The target is a Bacteroidota type I restriction enzyme HsdR N-terminal domain-containing protein.

Target sequence: MQKLNLPEYGFRVKVNPAGRFVLDIFRRKYVLFTPEEEVRQRFAWFLAREMGYPASLMMTEQSLKLNEMTWRCDILVHKPAGFPAVLVECKAPGVRITRETFDQVARYNLVFRVRYLMVTNGLSHYCCRVDFGLQKVVFLEEIPSYDSLE

Starting minibinder sequence: QLFLIIFLIMYGGIGTSEEETERVYKELQDALKNEPEDVKIFLEEVKTNPELYKEVVSGIEKFISKLPEGNKLRKILEELLKMVKESQ

Every structure and binding outcome here is computed rather than measured.

## Mutant 1: F3P

The binder's Phe3, in helix 1, rests against target Asp103 and Arg107 and makes a backbone hydrogen bond to Asp103. What does F3P mean for predicted binding? Decline, and a steep one. The mutant cannot be placed reliably on the target, perhaps because proline lacks both the aromatic ring and the backbone NH.

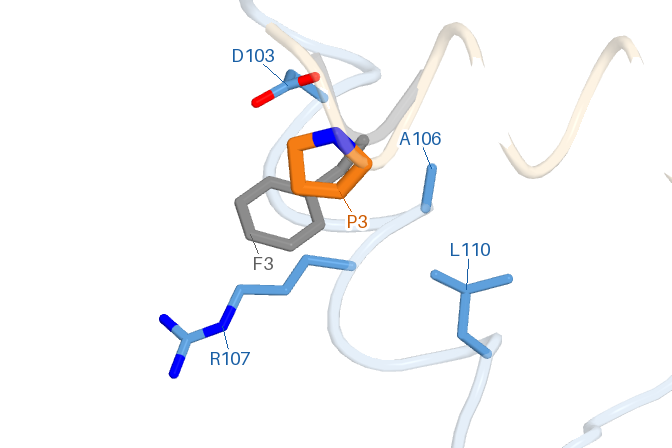
F3P overlaid on the earlier pose, with the old side chain gray, the new one orange, and target Asp103, Ala106, Arg107 and Leu110 blue. In every panel, a dashed line is a polar contact in that particular model; the description keeps to bonds found in a majority of the models.

## Mutant 2: Q1L

The binder's Gln1, just before helix 1, makes a backbone hydrogen bond to target Asp103. What does Q1L do to predicted affinity? It raises it greatly, and this mutant becomes the current lead. Leu1 lies against target Arg99, whose long hydrocarbon stem probably suits an aliphatic neighbor.

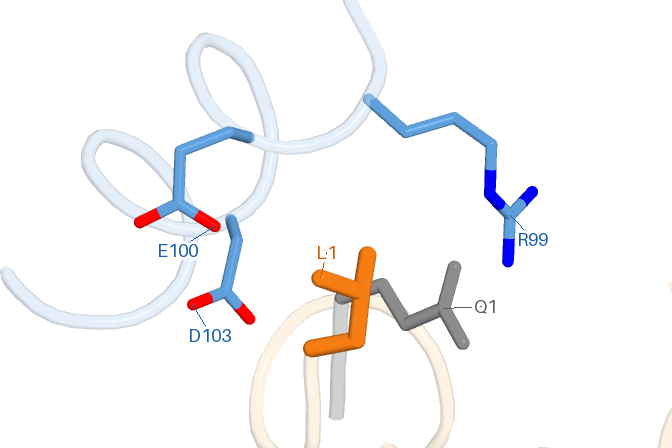
Q1L beside target Arg99, Glu100 and Asp103.

## Mutant 3: Y11V

The binder's Tyr11, ending helix 1, touches target Val130, Phe132, Gln135, Lys136 and Val137, and bonds backbone to backbone with Val137. Should Y11V worry or reassure us? Worry us: predicted binding is far worse. No dependable arrangement emerges, suggesting that valine is too small to cover this patch.

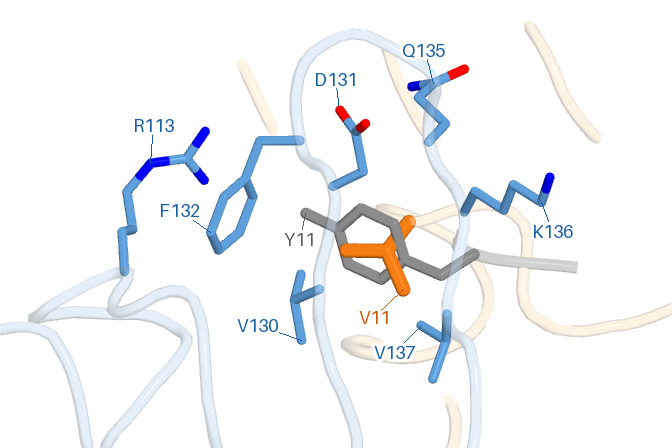
Y11V among target Val130, Phe132 and Val137.

## Mutant 4: Y11V+E55D

The same swap at Tyr11 now comes with one at binder Glu55, in helix 4, which forms a salt bridge with target Arg113, touches Phe132 and hydrogen-bonds to Gln135. Is Y11V+E55D a gain or a loss? A large predicted loss.

Val11 reaches target Val130, Phe132 and Val137, but its backbone bond moves to Lys136. Asp55 keeps only Arg113, and binder Ile41 picks up target Arg107. Since Y11V is so costly alone, the missing ring may be explanation enough.

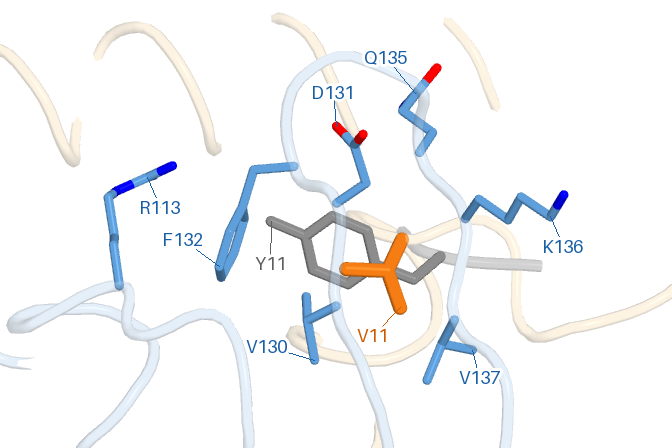
Y11V in the double mutant, near target Phe132, Lys136 and Val137.

## Mutant 5: Y11K+E27W

Binder Tyr11 covers the patch around target Val137, while binder Glu27, in helix 2, pairs with target Arg99. What verdict describes modelled binding after Y11K+E27W? Decline, by a wide margin. The complex is too uncertain to read. Putting a charge on a largely nonpolar patch and removing a salt bridge could both contribute.

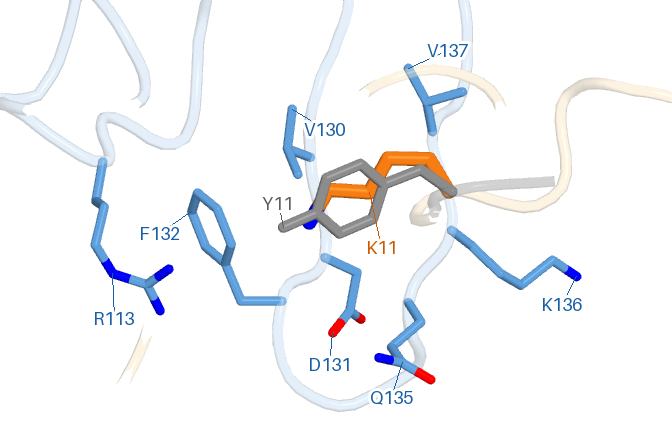
Y11K overlaid on the earlier pose, near target Val130, Phe132 and Val137.

## Mutant 6: L1E

Binder Leu1 leans on target Arg99. How does L1E affect predicted affinity? It lowers it sharply. The binder settles in a different pose, with Glu1 against target Tyr30. Plausibly, the target's acidic Glu100 and Asp103 repel a glutamate from the original site.

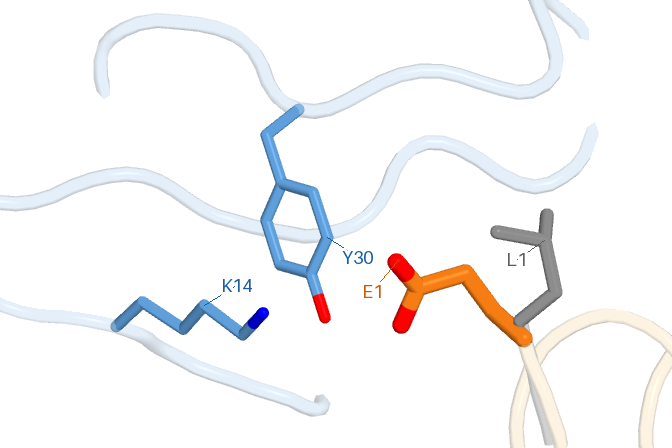
L1E near target Lys14 and Tyr30, with the old binder overlaid on the new pose.

## Mutant 7: L4A+R23K

Binder Leu4, in helix 1, touches target Arg99, Phe102 and Asp103, with a backbone bond to Asp103. Binder Arg23, in helix 2, sits near the similarly charged Arg99. Is L4A+R23K cause for concern or comfort? Concern, as binding is predicted to worsen.

Ala4 now meets target Asp103 and Arg107, bonding to the latter's backbone. Lys23 only grazes Arg99, and binder Glu45 gains a hydrogen bond to target Asn67. Uncovering Phe102 may be the cost, though neither swap is isolated.

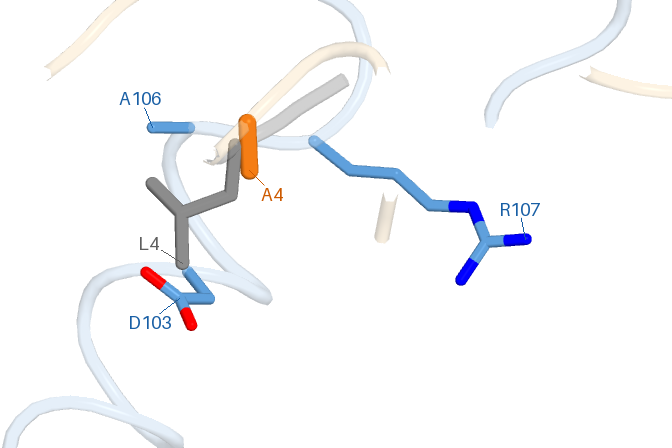
L4A near target Asp103, Ala106 and Arg107, with the old binder overlaid on the new pose.

## Mutant 8: G12N+E27Q

The binder's loop residue Gly12 brushes target Gln135, and its Glu27 bridges to target Arg99. Does G12N+E27Q gain or lose ground? It loses in the prediction. Asn12 merely skims target Gln135 and Lys136, while binder Gln27 and Leu1 both let go of Arg99. Removing the charge may loosen that corner, but glycine's flexibility could matter too.

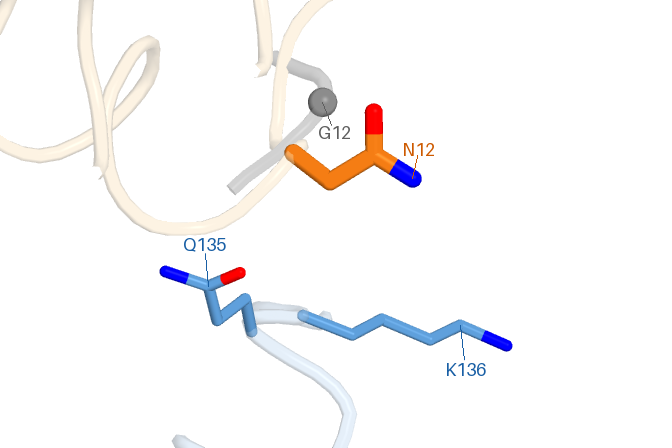
G12N beside target Gln135 and Lys136.

## Mutant 9: E45A+I76V

Binder Glu45, in helix 3, touches target Met69, while binder Ile76, in helix 5, has no lasting target contact. What is predicted for E45A+I76V? Improvement, and both swaps enter the current lead.

Binder Ala45 and Phe42 now meet target Leu110, and Val76 stays out of the interface. A small, uncharged residue may let helix 3 settle against that leucine, although an internal effect of Val76 remains possible.

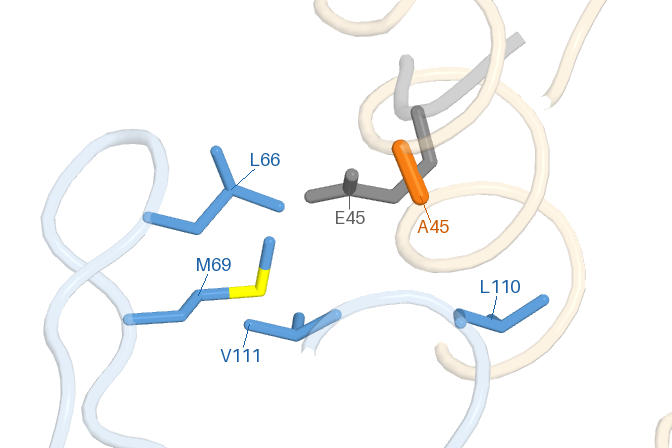
E45A among target Leu66, Met69, Leu110 and Val111.

## Mutant 10: Y11F+T48N

Binder Tyr11 covers the patch around target Val137, and binder Thr48, in helix 3, grazes target Leu66 and Asn67. Where does Y11F+T48N take computed affinity? Far down.

Phe11 keeps the tyrosine's contacts, and Asn48 hydrogen-bonds to Asn67. However, binder Phe42 and Ala45 lose target Leu110, and binder Glu55 loses target Phe132. Asn48 may draw helix 3 aside, but we cannot separate that from the missing hydroxyl.

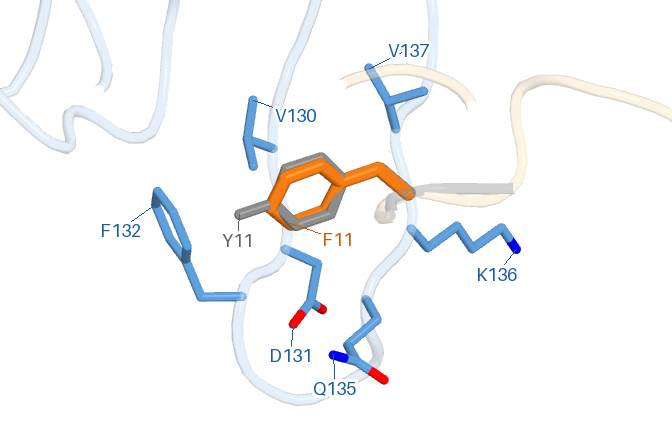
Y11F among target Val130, Phe132 and Val137.

## Mutant 11: F3D

In the current lead, Phe3 touches target Asp103, Ala106, Arg107 and Leu110. Should we be uneasy or hopeful about F3D? Uneasy: binding is expected to be much weaker. No trustworthy placement appears. Aspartate gives up the ring's nonpolar surface and probably repels Asp103.

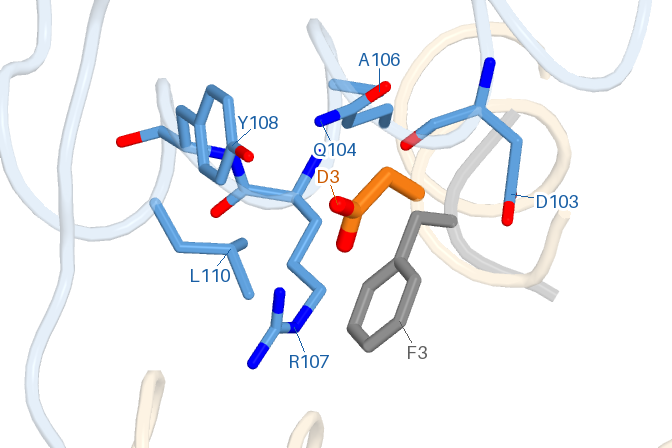
F3D overlaid on the earlier pose, near target Asp103, Ala106, Arg107 and Leu110.

## Mutant 12: L4Y+L52V

Binder Leu4 contacts target Arg99, Phe102 and Asp103, and binder Leu52, in helix 4, contacts target Leu110. Would you call L4Y+L52V a gain or a loss? It is a predicted gain, and becomes the current lead.

Tyr4 keeps the same partners, while Val52 adds target Val111. Binder Leu1 gains a backbone bond to target Asp103, binder Leu8 meets target Phe139, and binder Lys62 bonds to target Leu134's backbone. Together the swaps seem to seat helices 1 and 4 better.

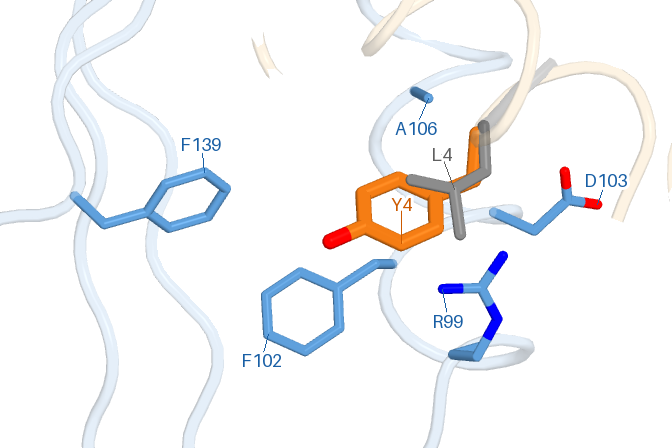
L4Y beside target Arg99, Phe102 and Asp103.

## Mutant 13: L1M

Binder Leu1 now touches target Arg99 and Glu100 and bonds to Asp103. What effect does L1M have on predicted binding? None, or nearly so, and leucine stays. Met1 makes the same contacts, suggesting that either flexible nonpolar chain serves.

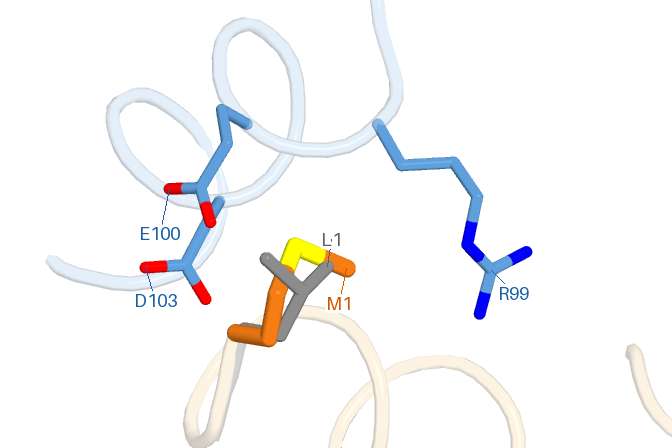
L1M beside target Arg99, Glu100 and Asp103.

## Mutant 14: G13V

Binder Gly13, in the loop after helix 1, just reaches target Val137. What does G13V do to modelled affinity? It lowers it. Val13 takes over target Phe139 from binder Leu8, and binder Glu55 loses its salt bridge to target Arg113. The added bulk may nudge the helices out of position.

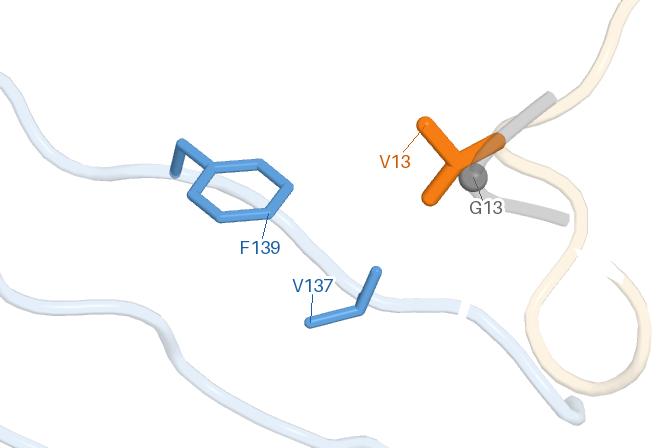
G13V beside target Val137 and Phe139.

## Mutant 15: I5W+F7V

In binder helix 1, Ile5 brushes target Arg99, while Phe7 nestles among target Ala106, Leu117, Val130 and Val137. Should I5W+F7V trouble or encourage us? Trouble us, since predicted binding falls steeply.

Trp5 remains peripheral, and Val7 scarcely reaches Ala106 and Val137. Binder Leu1 and Lys62 lose their hydrogen bonds to the target. An underfilled hydrophobic pocket seems the likeliest cause, though the swaps come together.

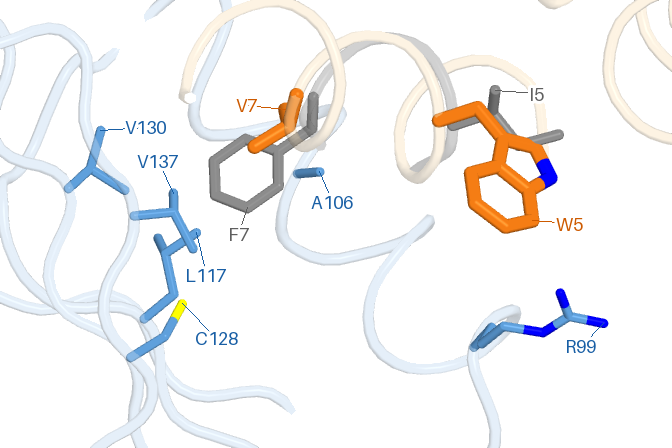
I5W+F7V near target Arg99, Ala106, Leu117, Val130 and Val137.

## Mutant 16: E44I+T48I

In binder helix 3, Glu44 has no regular target partner and Thr48 skims target Asn67. Is E44I+T48I a step forward or back? Back, by prediction. Both isoleucines touch Asn67, and Ile48 also reaches target Leu66. These added contacts do not explain the decline.

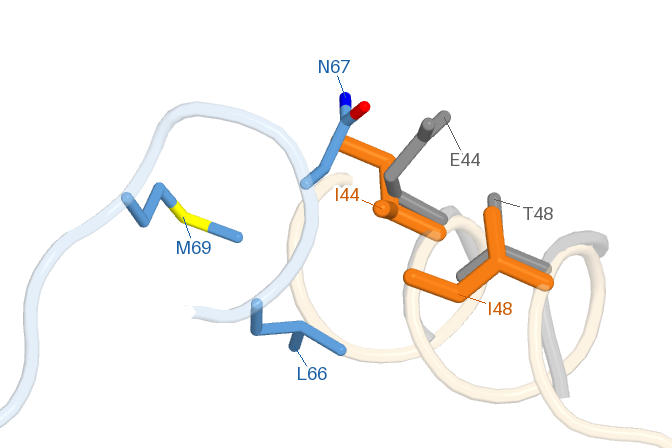
E44I+T48I beside target Leu66, Asn67 and Met69.

## Mutant 17: L1Y+E27M

Binder Leu1 engages target Arg99, Glu100 and Asp103, while binder Glu27 pairs with Arg99. Which word fits predicted binding after L1Y+E27M? Decline, and a large one. Tyr1 and Met27 each touch only Arg99. The lost salt bridge, an awkward ring at the terminus, or both could be responsible.

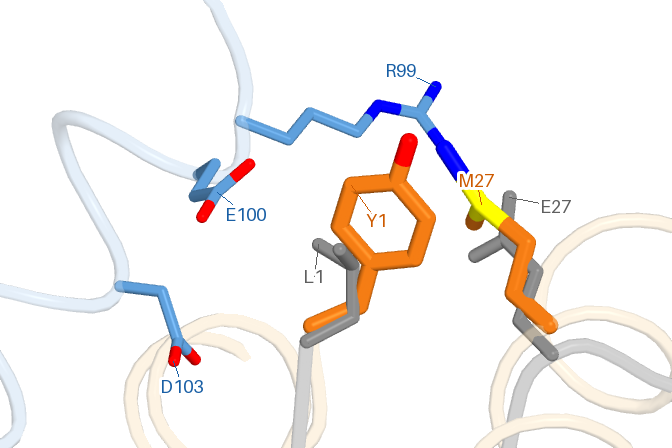
L1Y+E27M beside target Arg99, Glu100 and Asp103.

## Mutant 18: L8Q+E44I

Binder Leu8, in helix 1, rests on target Phe139, and binder Glu44 makes no consistent contact. How does L8Q+E44I change expected affinity? It lowers it greatly. Gln8 leaves Phe139 and only grazes target Arg99, while Ile44 meets target Leu66 and Asn67. Polar glutamine probably suits Phe139 poorly, but Ile44 may share the cost.

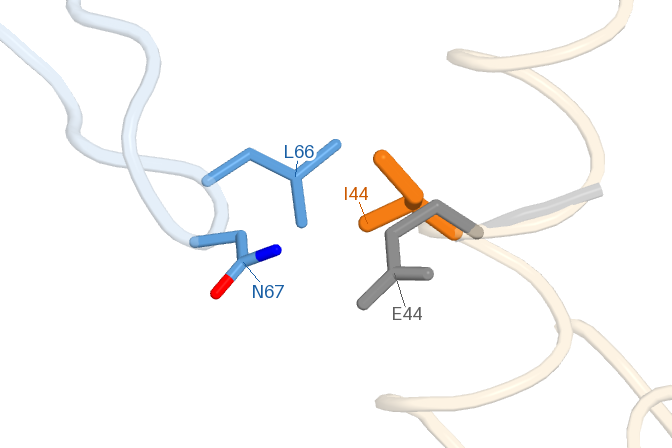
E44I beside target Leu66 and Asn67.

## Mutant 19: T48I

Binder Thr48 lightly touches target Asn67. Is T48I alone worrying or welcome? Worrying, as binding is predicted to worsen. Ile48 still only brushes Asn67, while binder Glu55 trades its salt bridge with target Arg113 for contact with Phe132. This suggests an indirect cost, and T48I could account for the decline with E44I+T48I.

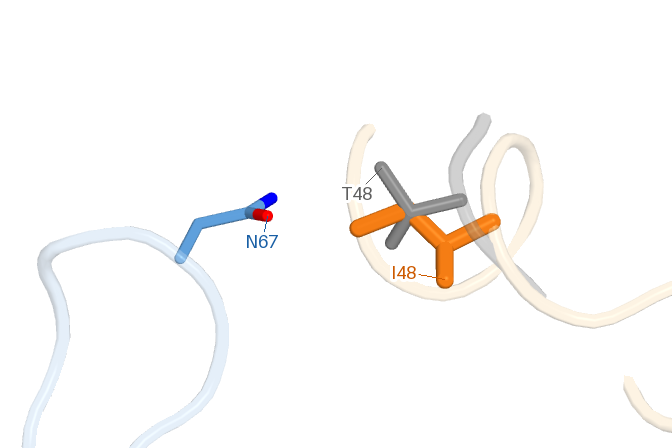
T48I beside target Asn67.

## What does this target want?

The best design is mutant 12, carrying Q1L+L4Y+E45A+L52V+I76V. It is predicted to bind far better than the start, with a confidently modelled interface.

Final sequence: LLFYIIFLIMYGGIGTSEEETERVYKELQDALKNEPEDVKIFLEAVKTNPEVYKEVVSGIEKFISKLPEGNKLRKVLEELLKMVKESQ

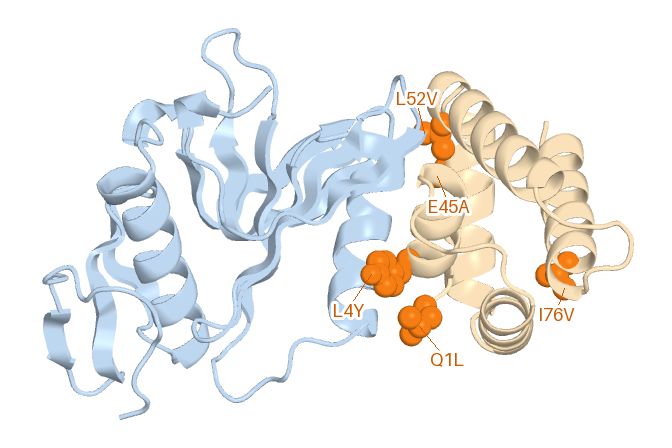
The final complex, with the target pale blue, the binder pale orange and the changed side chains as orange spheres.

The predictions favor an interface built on binder helix 1. They prefer leucine or methionine at position 1 against target Arg99, phenylalanine at 3 by Arg107 and Leu110, and a large residue such as tyrosine at 4 over Phe102, with the backbone of these opening residues bonding to Asp103. Further along, they favor phenylalanine at 7 in the pocket by target Leu117, leucine at 8 on Phe139, and tyrosine at 11 against the Val137 strand.

Around that core, the favored design sets binder Phe42 and Val52 against target Leu110, with a small residue at 45. It pairs binder Glu27, Asp38 and Glu55 with target Arg99, Arg107 and Arg113, respectively.

The predictions disfavor acids at binder positions 1 and 3, proline at 3, valine at 11 or 13, and isoleucine at 48. Paired swaps argue more tentatively against shrinking positions 4 or 7, making 8 polar, or neutralizing 27.